The target is a bacterial toxin annotated as an mRNA interferase of the RelE/StbE family, part of a type II toxin-antitoxin system.

Target sequence: MSLRWTRTALADLDAIFAAIAQDRPRAAERVIMALLSLGGGLLRHPRQGRPGRLHQTRELAAPRLPYVIVYALSPSLIDVETDVTILRVVHGAMRWPPEVPPQ

The site is mostly helical, spanning Arg7 to Arg44, with Leu3 and Trp5 contributed by a strand. It mixes hydrophobic residues such as Phe17, Met33 and Leu36 with charged ones such as Asp14, Glu29 and Arg44. The binder is a nanobody of 121 residues, with three variable loops, CDR1 to CDR3, on a supporting framework.

Starting design: EVQLVESGGGLVQPGGSLRLSCAASGSFRIIIYKAWYRQAPGKGRELVAGIFIRGTTYYADSVKGRFTISRDNAKNTLYLQMNSLRPEDTAVYYCAFLELLDGDEGVKLYWGQGTLVTVSS

Predicted starting complex, target first:
């Protein structure tokens, strides 16, 4: 079983840090630590998030923060365990998923 | 285990420059955030400058335009170029690295021991 943060998810964390740190740098630090710890807990409890709005994803809302971790589960190629991929960290007020033309 | 060692502090006159280095040693996975903090006598520790894994930087208003944070990821070294130093920049400067861990631990924050910068006539 493994946990991985995509480049996009890390970019989301960068943006969250930058937005908060302009006025409250220590709070920005605490928020980032909380989000990373929450995401790390998905190895222990990979199904704790709810089924996500985007197909084949799951969403884990941060308990006291306005953020949602969007992630996916996949079978491990090495063993029968589940791999966790954190895809995005989005603000609860953000429109998610992004609009996609009808297919 | 990560160990951080700062260097480059010292006594400098107002308007002078110093370059701080923070060398990281030991075994780490991914360092997602690196920063310089400082603590002046009788004050709390404050964030001076930070750099995230993808290169986004932050500077405290009091140092913008005078200080530059940079890194060498191959050497696991963080730098702070301090120009146009003022007496109010006098402090012990600390580097900090935030490591992203696998598993339930999530993250780990490492601190150096600090290097003293004194700006005085």

Residues are numbered sequentially along each chain, not by an antibody scheme. Every structure and outcome here is a model's prediction, and none has been tested by experiment. The starting design, which is the first running best, has no reliably modelled position on the target.

## Trial 1: binder positions 52 and 53

Phe52Met + Ile53Pro is tried first, and the predicted verdict is a loss. In CDR2, an aromatic ring becomes a flexible chain, and its neighbour becomes a proline that restricts the backbone. Neither design docks convincingly, so there are no trustworthy contacts to explain the difference.

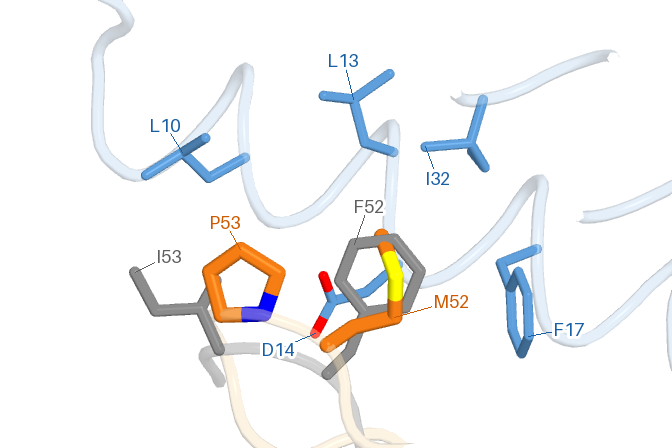
Phe52Met + Ile53Pro with target Leu10, Leu13, Asp14, Phe17 and Ile32; in the close-ups, old side chains are gray, new ones orange and target residues blue. Only one of the repeated predictions is pictured each time, with dashes for its possible hydrogen bonds; a bond that most other predictions lack is treated as absent in the text.

## Trial 2: binder positions 33 and 104

When the binder is modified by Tyr33Trp + Asp104Thr, its predicted affinity falls. CDR1 receives a larger ring and CDR3 gives up a negative charge. The pose remains uncertain, and the two effects cannot be separated.

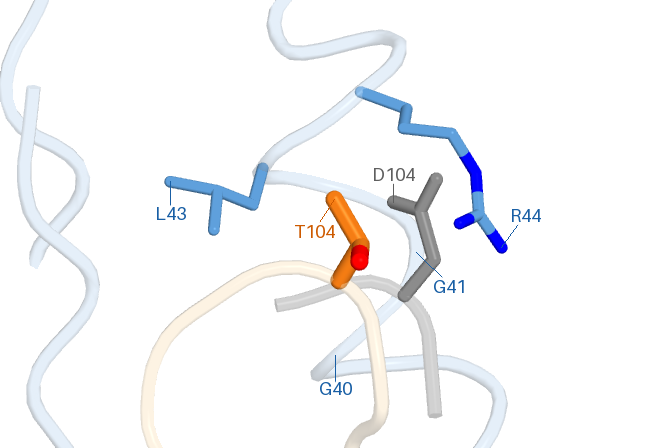
Asp104Thr with target Gly40, Gly41, Leu43 and Arg44.

## Trial 3: binder positions 52 and 104

With Phe52Leu + Asp104Glu, the modelled association seems to deteriorate. Both changes are fairly conservative: leucine stays hydrophobic without the ring, and glutamate keeps the charge on a longer arm. No dependable interface shows why they fare worse.

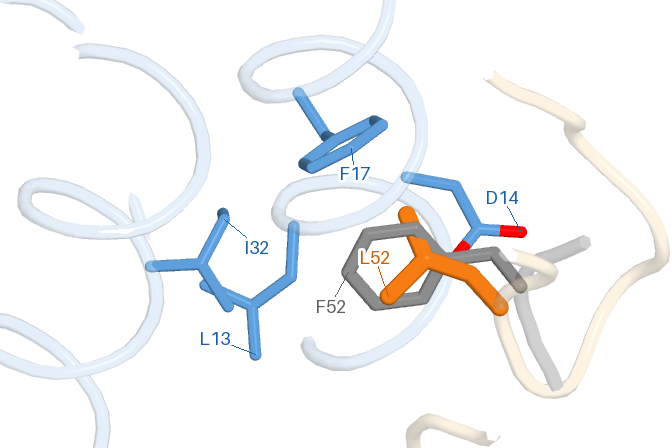
Phe52Leu with target Leu13, Asp14, Phe17 and Ile32.

## Trial 4: binder positions 52 and 98

Phe52His + Leu98Met weakens predicted binding relative to the running best. Histidine puts a smaller, more polar ring in CDR2, while methionine adds flexibility in CDR3. The binder's placement is still unresolved, so the cause is unknown.

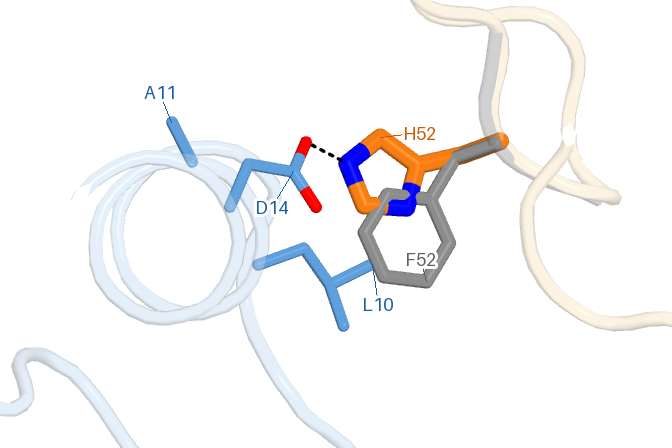
Phe52His with target Leu10, Ala11 and Asp14, the old binder laid onto the new pose.

## Trial 5: binder positions 54 and 104

The Arg54Leu + Asp104Glu variant roughly keeps its predicted affinity. CDR2 loses a positive charge and the CDR3 acid lengthens. A tie between two designs that both lack a settled pose says little about either residue, and the starting design stays.

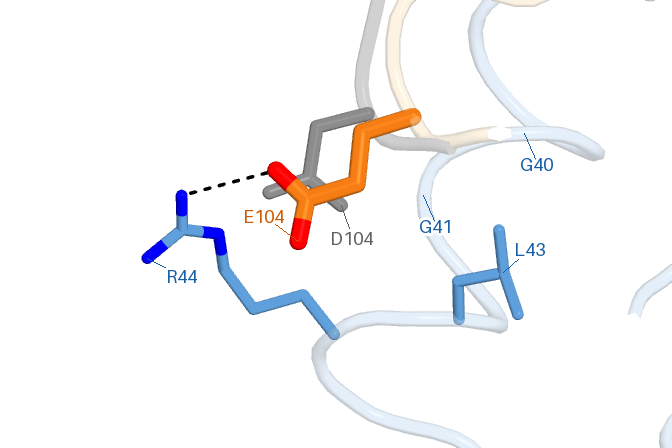
Asp104Glu with target Gly40, Gly41, Leu43 and Arg44.

## Trial 6: binder positions 54 and 98

Next comes Arg54Pro + Leu98Gln, and the computed verdict is a loss. Proline removes a charge and a backbone hydrogen-bond donor from CDR2, and glutamine makes a hydrophobic CDR3 position polar. Without a credible pose, neither can be tied to a lost contact.

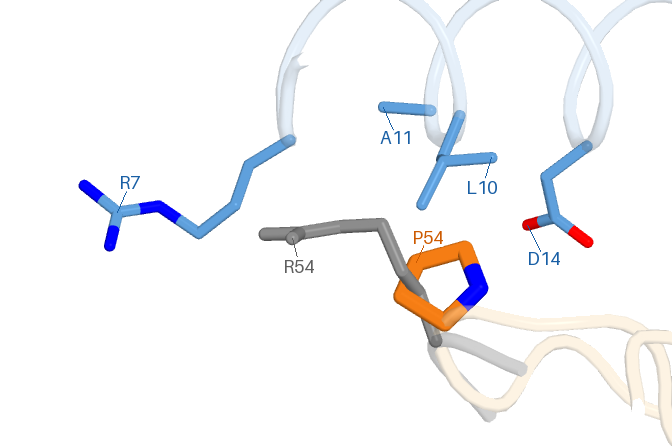
Arg54Pro with target Arg7, Leu10, Ala11 and Asp14.

## Trial 7: binder positions 32 and 33

Modified by Ile32Leu + Tyr33Glu, the binder is expected to have lower affinity. In CDR1, the first substitution only moves a branch point, whereas the second replaces a ring with an acid. The second is the bigger chemical change, but the uncertain docking does not show which matters.

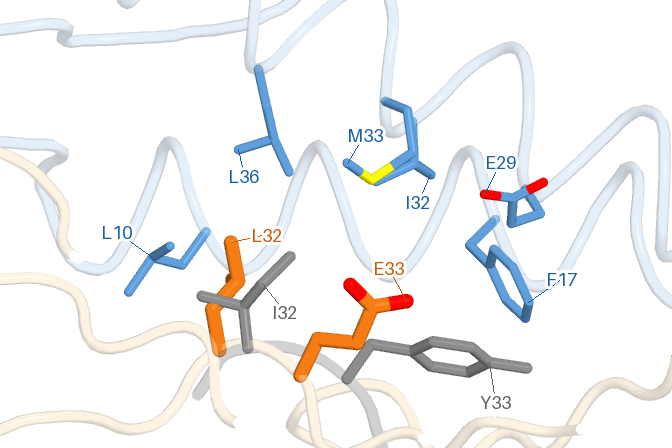
Ile32Leu + Tyr33Glu with target Leu10, Phe17, Glu29, Ile32, Met33 and Leu36.

## Trial 8: binder positions 98 and 104

With Leu98Phe + Asp104Tyr, the predicted association appears to weaken. Two aromatic rings enter CDR3, yet the binder still finds no definite position. Added ring surface is evidently not enough in itself.

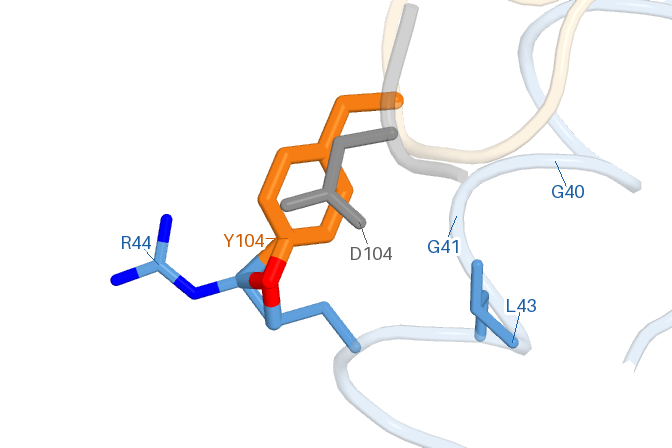
Asp104Tyr with target Gly40, Gly41, Leu43 and Arg44.

## Trial 9: binder positions 52 and 109

Phe52Ile + Leu109Phe makes modelled binding worse than that of the running best. A ring leaves CDR2 and another joins CDR3, again with no reliable contacts. Every variant so far that replaces Phe52 has lost ground, though always with a second substitution that could be responsible.

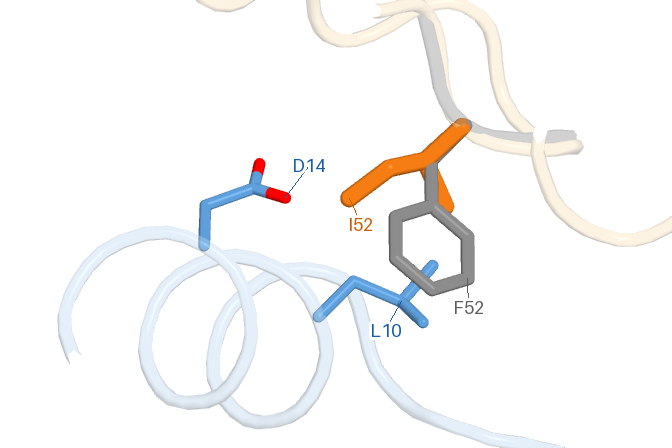
Phe52Ile with target Leu10 and Asp14, the old binder laid onto the new pose.

## Trial 10: binder positions 100 and 107

The Leu100Ile + Val107Tyr variant gains greatly in predicted affinity and becomes the running best. For the first time, the binder has a well-defined pose. In CDR3, Ile100 rests against target Trp5 and Leu36, and Tyr107 lies against target Met33 and Leu36.

The two side chains thus meet the same hydrophobic patch. Isoleucine branches closer to the backbone than leucine and may fit it better, while tyrosine offers much more reach and flat surface than valine. Covering this patch plausibly anchors the loop, although the credit belongs to the pair.

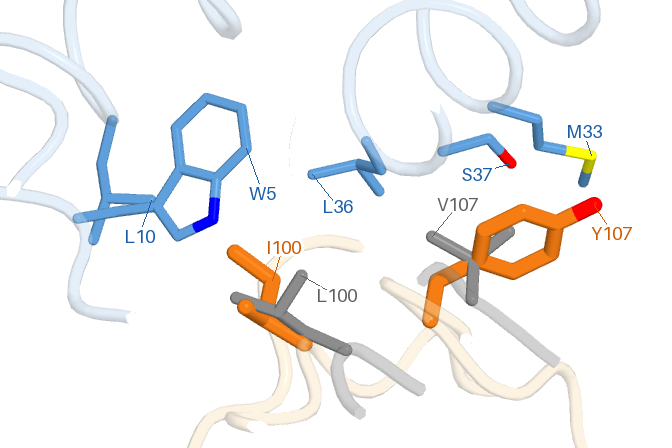
Leu100Ile + Val107Tyr with target Trp5, Leu10, Met33, Leu36 and Ser37.

## Trial 11: binder positions 33 and 107

Tyr33Phe + Tyr107Ile is tried, and the predicted verdict is a large loss. In the running best, Tyr33 of CDR1 contacts target Phe17 and Glu29, while Tyr107 covers target Met33 and Leu36. After the substitutions, the pose is no longer dependable.

Isoleucine resembles the original valine at 107, so the result fits the idea that this patch needs a broad ring. However, position 33 loses its hydroxyl at the same time, and that may also contribute.

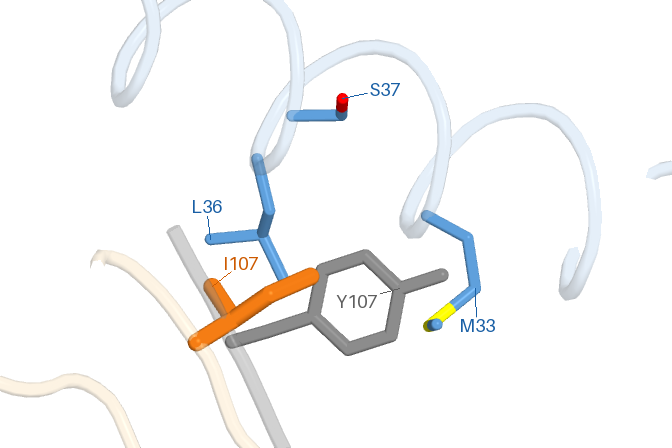
Tyr107Ile with target Met33, Leu36 and Ser37.

## Trial 12: binder positions 52 and 58

When Phe52Trp + Tyr58Phe is introduced, computed affinity falls sharply. Both CDR2 positions keep their partners: residue 52 meets target Asp14, Phe17 and Ile32, and residue 58 meets target Phe17, Ala21 and Pro25. Elsewhere, binder Ile32 shifts from target Leu13 to Leu36, and binder Leu109 leaves target Met33.

These modest changes do not account for so large a drop. Tryptophan may be too bulky, or the hydroxyl at 58 may matter, but the trial cannot tell which. The running best keeps Phe52 and Tyr58.

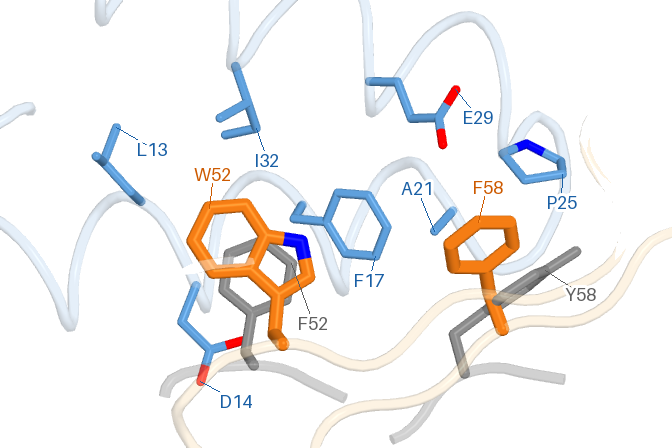
Phe52Trp + Tyr58Phe with target Leu13, Asp14, Phe17, Ala21, Pro25, Glu29 and Ile32.

## Trial 13: binder positions 103 and 104

With Gly103Thr + Asp104Pro, the modelled association seems to improve, and both CDR3 substitutions are carried forward. Asp104 lies against target Arg44, making a salt bridge and a backbone hydrogen bond with it. Pro104 gives up both bonds and instead nestles against target Leu43 and Arg44. Thr103, like the glycine before it, only grazes target Gly40 and Leu43. Binder Asp102 gains contact with target Leu3, while binder Leu109 loses target Met33.

Why might giving up a salt bridge pay? Charge pairs exposed to water are often worth little. Replacing glycine and adding proline also both limit backbone motion, which may hold the loop in a shape that suits this edge of the site.

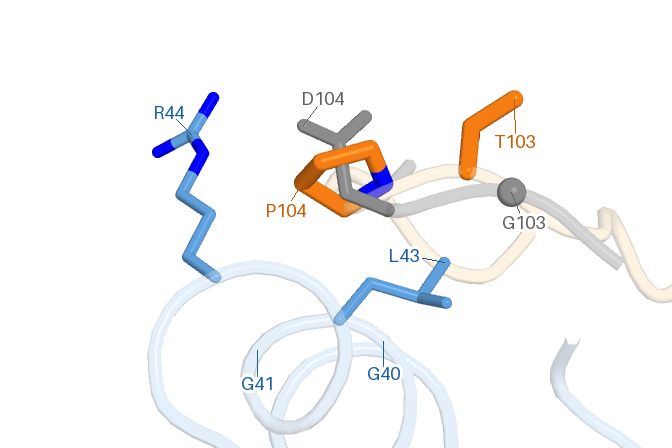
Gly103Thr + Asp104Pro with target Gly40, Gly41, Leu43 and Arg44.

## Trial 14: binder positions 53 and 59

Ile53Arg + Tyr59Phe improves predicted binding over the running best and takes its place. Ile53 only brushes target Leu10, whereas Arg53 lies along Leu10 and Asp14 and forms a salt bridge with Asp14. Arginine suits such a mixed surface because it has a hydrocarbon stem and a charged tip. Phe59 lightly touches target Pro25, where Tyr59 has no lasting contact.

The neighbours adjust too. Binder Arg54 also pairs with target Asp14, and binder Tyr58 now contacts and hydrogen-bonds to target Glu29. In exchange, binder Thr56 loses its hydrogen bond to Asp14, binder Ile32 leaves target Leu13, and binder Tyr33 leaves target Phe17. The new charge pairing is the likeliest explanation, but Arg53 is never tested without Phe59.

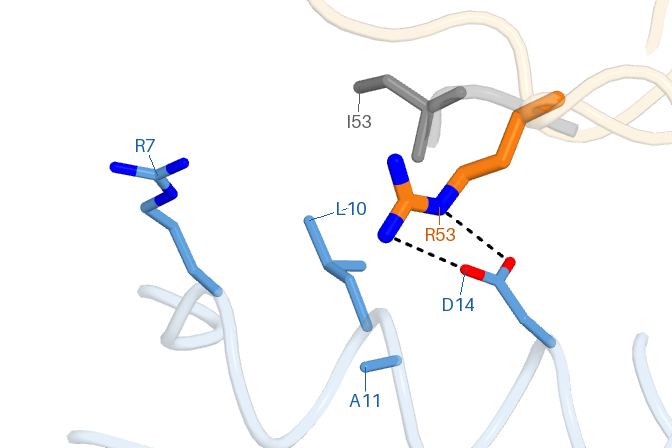
Ile53Arg with target Arg7, Leu10, Ala11 and Asp14.

## Trial 15: binder positions 52 and 104

The Phe52Leu + Pro104Ile variant keeps about the same predicted affinity and is not carried forward. Phe52 reaches target Leu13, Asp14, Phe17 and Ile32, but the smaller leucine meets only Phe17 and Ala18. Ile104 retains target Leu43 and loses Arg44. Binder Arg53 no longer packs against target Leu10 and Asp14, and binder Lys64 loses its hydrogen bond to the target Gln22 backbone.

New contacts, from binder Tyr33 to target Phe17 and binder Tyr58 to target Ala21, may compensate. In this design, neither the ring at 52 nor the proline at 104 appears indispensable.

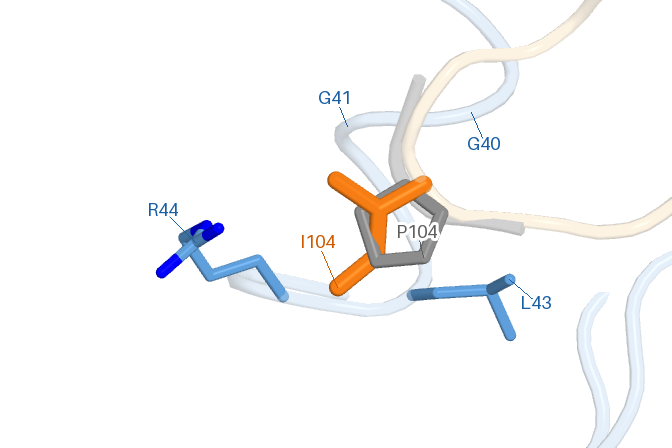
Pro104Ile with target Gly40, Gly41, Leu43 and Arg44.

## Trial 16: binder positions 35 and 102

Ala35Asp + Asp102Tyr is tried, and the computed verdict is neutral, so the running best stands. In CDR3, Asp102 touches only target Leu3, while Tyr102 spreads across Leu3, Arg4 and Trp5. In CDR1, Ala35 just reaches target Glu29, and aspartate there brings two negative charges close together. Binder Leu47 and Tyr58 stop packing against Glu29, and binder Phe52 loses target Leu13.

A gain along the strand may be cancelled by repulsion at Glu29, although both effects could simply be small.

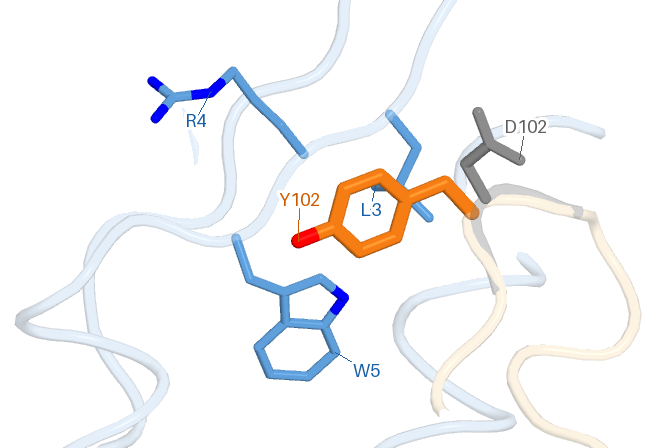
Asp102Tyr with target Leu3, Arg4 and Trp5.

## What the target wants from a binder

The best design overall comes from trial 14 and carries Ile53Arg + Tyr59Phe + Leu100Ile + Gly103Thr + Asp104Pro + Val107Tyr. It is predicted to bind far better than the starting design, with a confidently modelled interface.

Final design: EVQLVESGGGLVQPGGSLRLSCAASGSFRIIIYKAWYRQAPGKGRELVAGIFRRGTTYFADSVKGRFTISRDNAKNTLYLQMNSLRPEDTAVYYCAFLEILDTPEGYKLYWGQGTLVTVSS

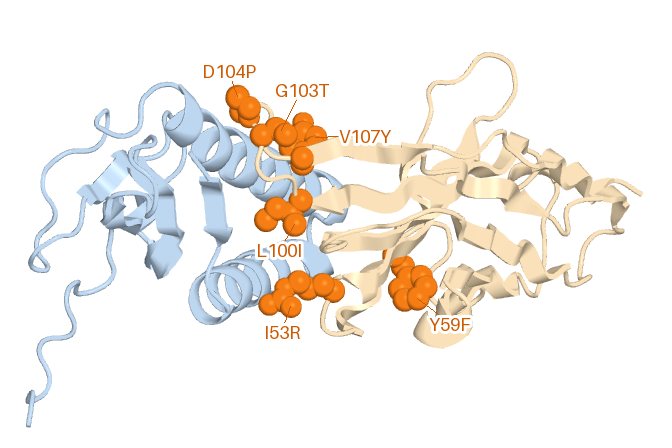
The whole final complex, with the target pale blue, the binder pale orange and the side chains that differ from the start as orange spheres.

The predictions most clearly favor hydrophobic cover for target Trp5, Met33 and Leu36, supplied by branched Ile100 and aromatic Tyr107, with binder Leu98 alongside. At target Leu43 and Arg44, they favor the Thr103 and Pro104 pair, though isoleucine at 104 also seems tolerated. An acid is not needed at 104, and in the final model binder Glu105 makes the salt bridge to Arg44.

In CDR2, the predictions favor positive side chains at 53 and 54 facing target Asp14, and a medium-sized hydrophobic residue at 52 against target Phe17. Target Glu29 takes hydrogen bonds from binder Tyr58 and framework Tyr37, with binder Tyr33 and Leu47 packed beside it. Binder Thr57 and Lys64 add hydrogen bonds at target Gln22.

The changes to avoid are shrinking Tyr107 while removing the hydroxyl of Tyr33, and enlarging Phe52 while removing the hydroxyl of Tyr58, since each pair brings a large predicted loss. An acid next to target Glu29 also looks unhelpful, on weaker evidence. Because every substitution comes with a partner, the predictions support these combinations more firmly than any single residue.